# A minibinder against an Emticicia DUF4286 protein, residue by residue

The starting design was an 81-residue minibinder that laid its first helix across the β-sheet of its target, a DUF4286 domain-containing protein from Emticicia, and paired its first strand with a target strand.

Target sequence: MFLFNITFNVESGIHQQWLKWMKTHFAPAVMQTNLPTRLTILKLLTEIDNGGSTFSFQFHFNTMEDFLNFDLNHKELLLERHNIFFRGKTVQFSTLLEEIETVAP

Starting design: SREEREFAILRMALDHNLARLKSLARASGSPVRALWGALFPLKGPPDRQVAFLRSRGFEVLEVERLDPDTVEIRGRIEVLP

Nothing was measured in a laboratory; every structure and outcome here was computed.

The binder's Leu35, Gly37 and Leu39 made backbone hydrogen bonds with the target's Leu96, Ser94 and Gln92, respectively. Side chains from the binder's helix and strand gathered around target Val91 and Phe93, while the helix also formed hydrogen bonds with target Thr7 and Thr95. This design served as the first running best.

## The paired strand and the surroundings of target Phe93

Trial 1 changed tryptophan 36 to lysine, and predicted association was disfavored relative to the running best. The tryptophan, on the binder's first strand, had rested against target Phe93. The variant could not be placed confidently, so its contacts were unknown, but a flexible, charged lysine was probably a poor replacement for a broad ring beside an aromatic partner.

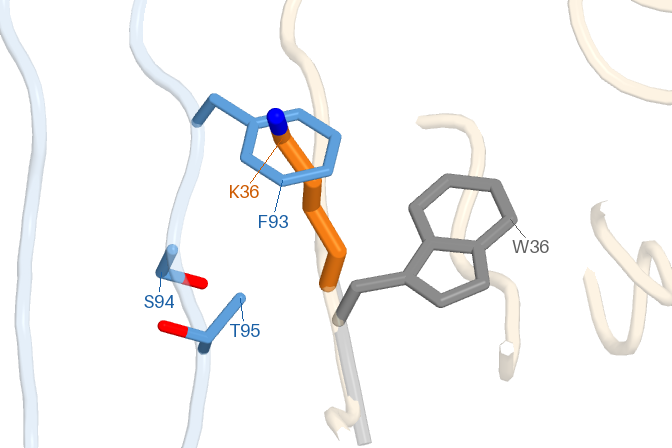
Tryptophan 36 to lysine, laid onto the earlier design's pose, with the old side chain gray, the new one orange, and target Phe93, Ser94 and Thr95 blue. These views use one predicted model apiece and draw its polar contacts as dashes; the description keeps to bonds found in a majority of the models.

Trial 2 combined alanine 13 to serine with asparagine 17 to phenylalanine, and the prediction was reduced binding. On the binder's first helix, Ala13 had grazed target Val91, while Asn17 had hydrogen-bonded to target Thr7 and touched Phe93. No reliable pose emerged. Phenylalanine is bulky and cannot make that bond, and serine adds polarity near a nonpolar surface, so either could have been responsible.

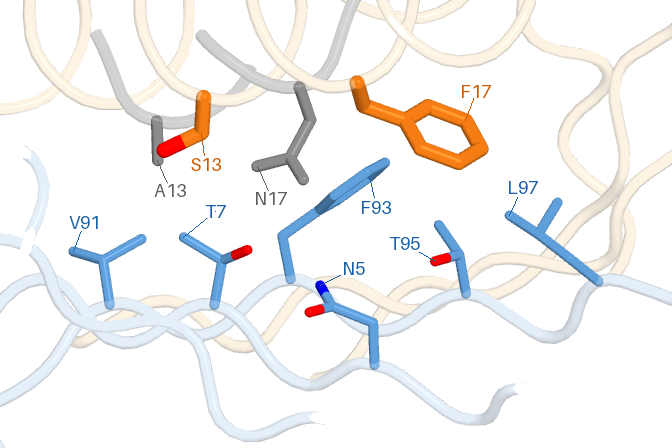
Alanine 13 to serine and asparagine 17 to phenylalanine, with target residues including Thr7, Val91 and Phe93.

In a word, the prediction for trial 3, proline 41 to leucine, was worse. The binder's Pro41, on the first strand, had lain against Gly88 in a target loop. The variant's placement was uncertain. Glycine permits a close approach, which may have suited a compact, rigid proline better than a longer leucine.

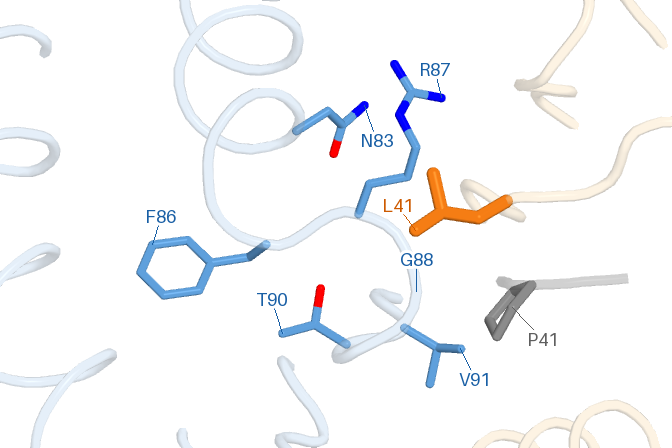
Proline 41 to leucine, with target residues including Arg87, Gly88 and Val91.

All told, the trial 4 variant, methionine 12 to leucine plus proline 41 to asparagine, was predicted to bind more weakly. Met12 on the binder's helix had reached target Ile48 and Asn50, and Pro41 had met target Gly88. Again there was no dependable pose. Another setback without the proline suggested that its shape mattered, although the substitution at position 12 could also have contributed.

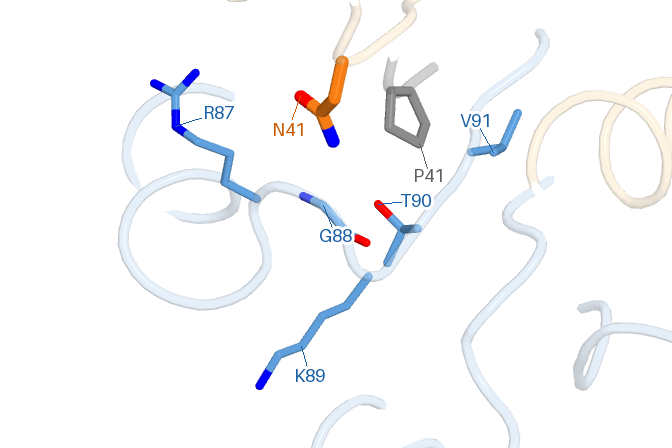
Proline 41 to asparagine, with the target stretch from Arg87 to Val91.

For the binder carrying alanine 38 to aspartate, in trial 5, modelled association was disfavored. Ala38 had pointed from the binder's strand onto target Phe93. The new complex was too uncertain to read, but burying a carboxylate against a nonpolar ring would strip away its water with little in return, a likely reason for the decline.

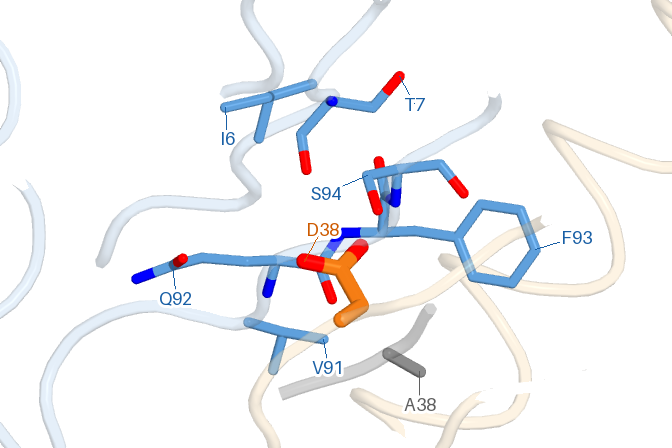
Alanine 38 to aspartate, laid onto the earlier design's pose, with target residues including Val91, Gln92 and Phe93.

Trial 6 changed leucine 14 to alanine, and the prediction was enhanced binding. This position on the binder's helix touched target Phe93 both before and after, so the contacts alone did not explain the gain. Possibly leucine had crowded the ring and a methyl group let its neighbors settle. Ala14 was carried forward in the new running best.

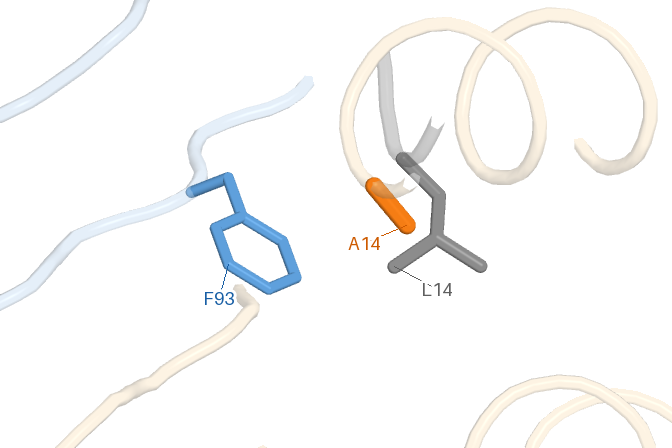
Leucine 14 to alanine, with target Phe93.

The computed verdict on trial 7, leucine 53 to lysine, was far worse. Leu53, in the binder's second helix, had only brushed target Phe93, and the variant had no trustworthy placement. So slight a contact hardly accounted for so large a loss. The leucine may have supported the binder's own hydrophobic core, where a charge would be disruptive.

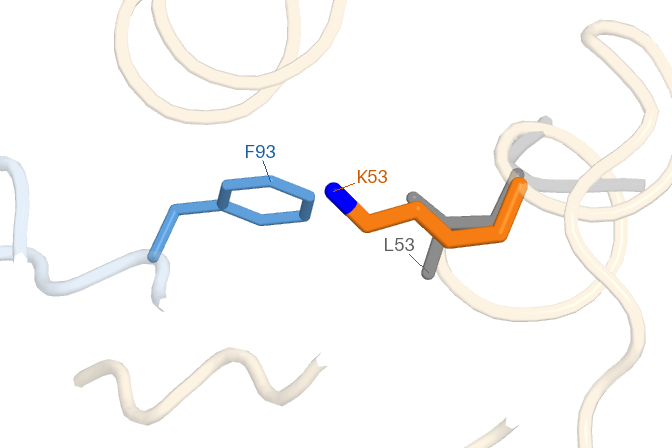
Leucine 53 to lysine, with target Phe93.

Taken together, alanine 14 to isoleucine and leucine 21 to methionine gave weaker predicted binding in trial 8. Both positions on the binder's helix kept their partners, target Phe93 and Leu97 respectively. Renewed crowding at position 14 would agree with the earlier preference for alanine over leucine, but the methionine's effect could not be separated out.

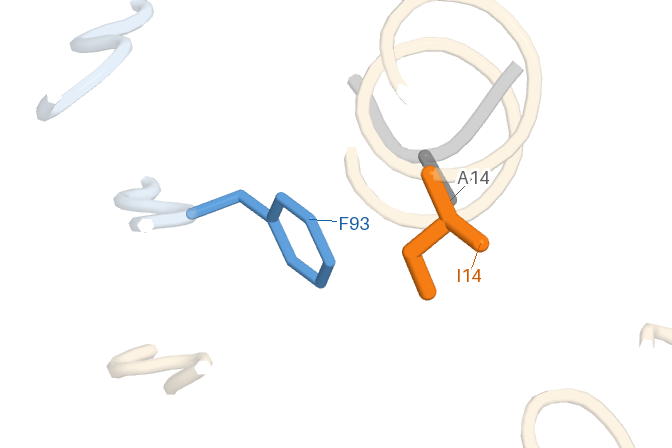
Alanine 14 to isoleucine, with target Phe93.

## Along the strand pairing and its flanks

With glycine 37 to proline and aspartate 67 to proline, in trial 9, predicted association was strongly disfavored. The binder's Gly37 had bonded through its backbone to target Ser94, and Asp67, on its second strand, had formed a salt bridge with target Arg87. No convincing arrangement was found for the variant. Proline lacks both a backbone amide hydrogen and a charge, and it tends to distort strands, so either substitution could have been damaging.

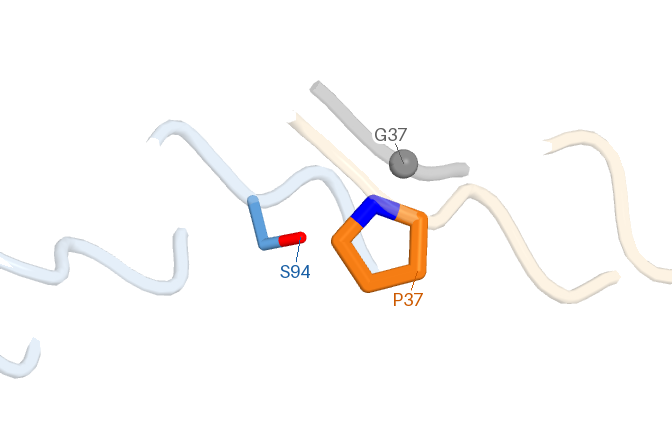
Glycine 37 to proline, laid onto the earlier design's pose, with target Ser94.

Trial 10 changed leucine 39 to arginine, and the prediction was greatly enhanced binding. This residue of the binder's strand kept its backbone hydrogen bond and packing with target Gln92, and now also formed a salt bridge with Glu76 on a target helix. It came near the positive target Lys75 too, but the attraction apparently outweighed that repulsion. Elsewhere, binder Arg5 gained contact with target Asn50. Arg39 joined Ala14 in the running best.

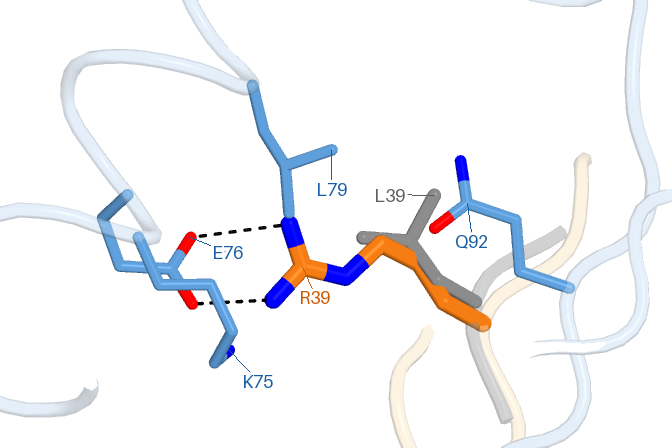
Leucine 39 to arginine, with target Lys75, Glu76, Leu79 and Gln92.

Put briefly, phenylalanine 40 to tryptophan was predicted to be far worse in trial 11. Either ring on the binder's strand lay against target Val91, though binder Arg5 lost its contact with target Asn50. These contacts did not readily explain the size of the drop. Perhaps the larger ring fitted only by displacing its surroundings.

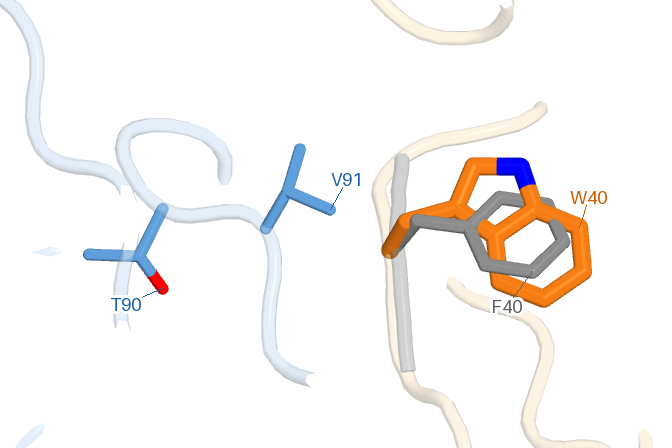
Phenylalanine 40 to tryptophan, with target Thr90 and Val91.

Overall, the trial 12 variant, serine 30 to arginine, was expected to bind about as well as the running best. Ser30, in a binder loop, had no consistent target partner, and arginine merely skimmed target Ile100. A peripheral charge with no salt bridge presumably had little to offer, and the serine stayed.

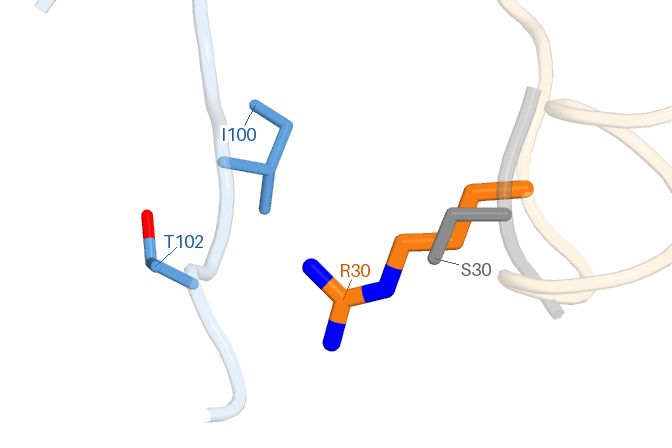
Serine 30 to arginine, with target Ile100 and Thr102.

## The helix near target Thr95 and the strand beside target Leu96

For the binder carrying arginine 20 to valine, in trial 13, computed association was heavily disfavored. From the binder's helix, Arg20 had leaned on target Asn5 and hydrogen-bonded to Thr95. Valine made no lasting target contact, and binder Arg5 and His16 also parted from target Asn50 and Leu44, respectively. The site seemed to need reach and a hydrogen-bond donor, neither of which valine's side chain supplies.

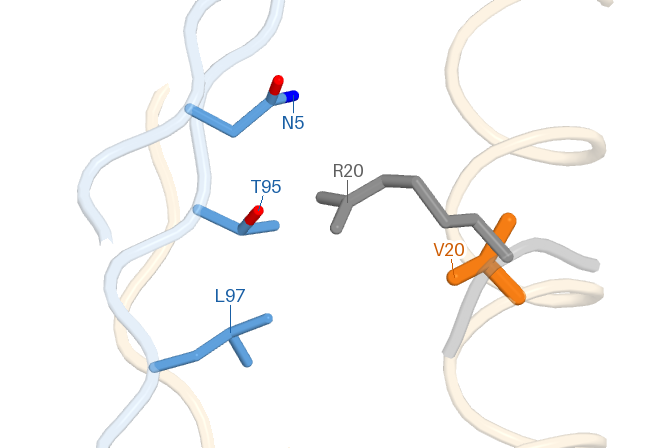
Arginine 20 to valine, with target Asn5, Thr95 and Leu97.

Trial 14 changed asparagine 17 to methionine, and the prediction was sharply reduced binding. In this running best, the binder's Asn17 touched target Phe93 without showing its earlier bond to Thr7. Methionine touched both Phe93 and Thr95 of the target, but binder Arg20 lost its hydrogen bond to that threonine. Binder Arg5 also traded target Asn50 for a salt bridge with target Glu11. The longer side chain may have intruded on Arg20, costing more than the new contacts returned.

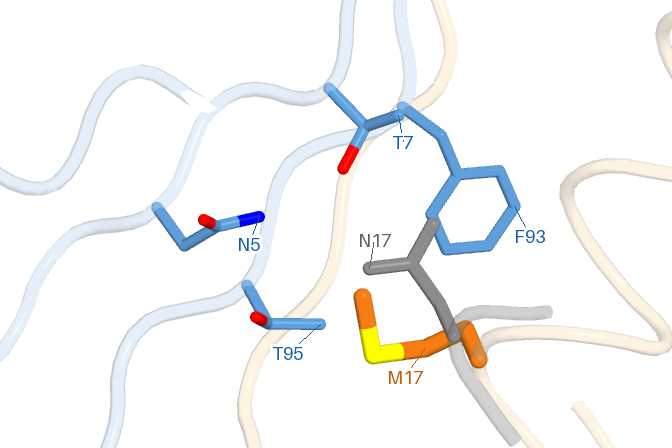
Asparagine 17 to methionine, with target Asn5, Thr7, Phe93 and Thr95.

The predicted effect of trial 15, leucine 35 to methionine, came down to one word: neutral. Both residues on the binder's strand made the backbone hydrogen bond with target Leu96 and nestled against it, as might be expected of similarly sized nonpolar groups. Binder Arg5 left target Asn50 at no evident cost, suggesting that this contact mattered little. The running best was unchanged.

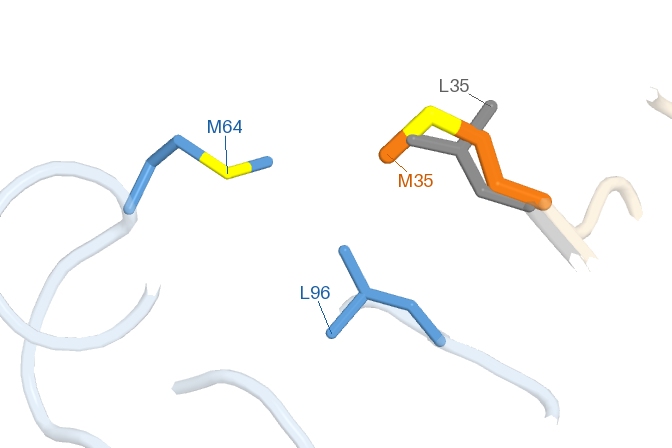
Leucine 35 to methionine, with target Met64 and Leu96.

On balance, leucine 35 to tyrosine left modelled binding about the same in trial 16. Even an aromatic residue preserved the backbone bond and packing with target Leu96. This binder position probably contributed mainly through its backbone, leaving latitude in the side chain. Leu35 was retained.

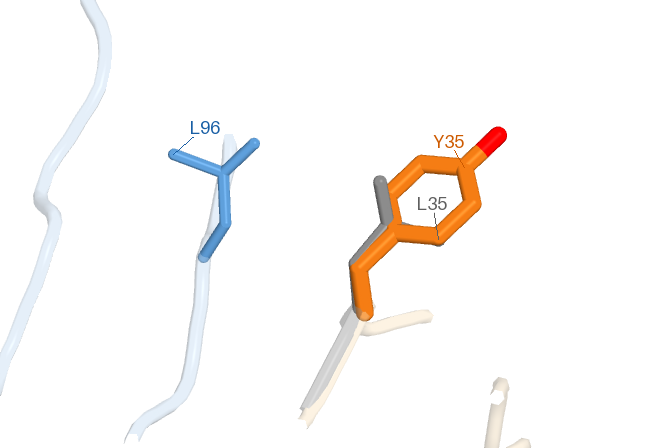
Leucine 35 to tyrosine, with target Leu96.

## The helix over target Thr7, Asn9 and Val91

With glutamate 6 to valine and alanine 13 to leucine, in trial 17, predicted association was favored over the running best. On the binder's helix, Glu6 had sat near the likewise negative target Glu11, whereas valine lightly touched target Val91. Ala13 had only just reached target Phe93, whereas leucine lay against target Asn9, Val91, Gln92 and Phe93. Binder Asn17 also gained contact with target Thr95. Relief of repulsion and the filling of a gap were both plausible, but neither substitution was tested alone. Both entered the running best.

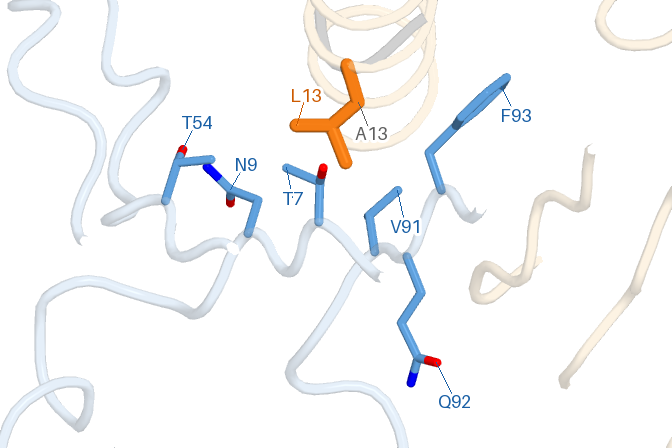
Alanine 13 to leucine, with target residues including Asn9, Val91, Gln92 and Phe93.

Trial 18 changed asparagine 17 to leucine, and the prediction was reduced binding. The binder's Asn17 was by now hydrogen-bonded to target Thr7 again. Leucine lost that bond while staying against target Phe93 and Thr95. Binder Leu10 and Leu53 gained contact with target Phe93, but binder Leu13 lost target Asn9 and Gln92. Together with the methionine and phenylalanine variants, this suggested that larger nonpolar residues fitted poorly between the target's threonines.

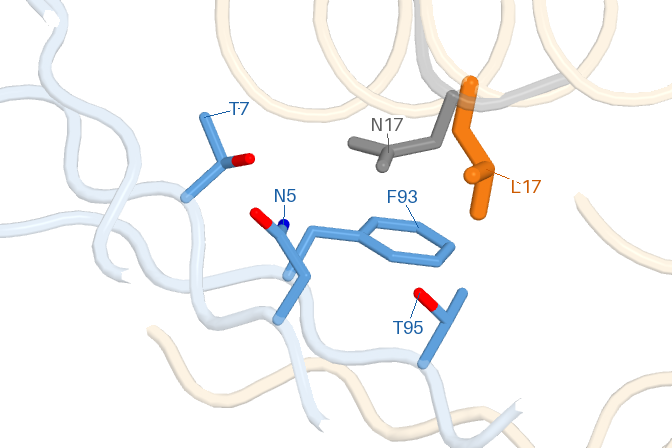
Asparagine 17 to leucine, with target Asn5, Thr7, Phe93 and Thr95.

## The interface as a whole

The overall best was the trial 17 design, with predicted binding far better than that of the start. It carried glutamate 6 to valine, alanine 13 to leucine, leucine 14 to alanine and leucine 39 to arginine, and its interface was modelled with confidence.

Final design: SREERVFAILRMLADHNLARLKSLARASGSPVRALWGARFPLKGPPDRQVAFLRSRGFEVLEVERLDPDTVEIRGRIEVLP

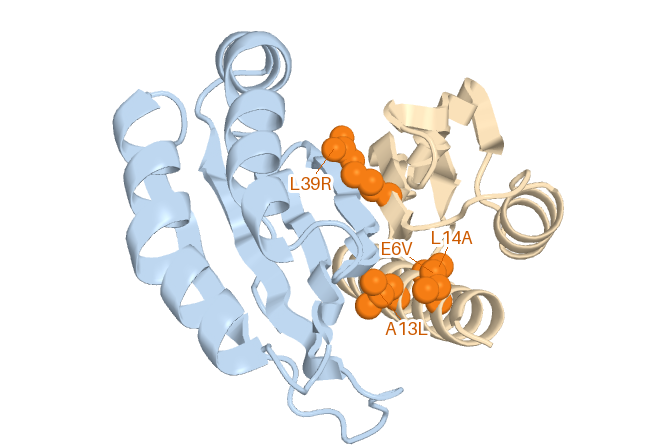
The whole final complex, with the target pale blue, the binder pale orange and the side chains that differ from the start as orange spheres.

The predictions favored a binder whose strand paired with target Gln92, Ser94 and Leu96 and whose nonpolar side chains covered target Val91 and Phe93. On the binder, that meant keeping Trp36, Gly37, Ala38 and Phe40, with Pro41 against the target loop and Leu53 in support. Size mattered by position: a small alanine was preferred at 14, while a larger leucine at 13 was favored in company with an uncharged valine at 6.

Around that center, the predictions favored matched polar residues on the binder: arginine at 39 to reach target Glu76, arginine at 20 for target Thr95, and a compact asparagine at 17 near target Thr7. Binder positions 30 and 35 tolerated the substitutions tried. The predictions argued against charges beside target Phe93, larger nonpolar residues at binder position 17, a short nonpolar one at 20, tryptophan at 40, replacing Pro41, and introducing prolines together at 37 and 67.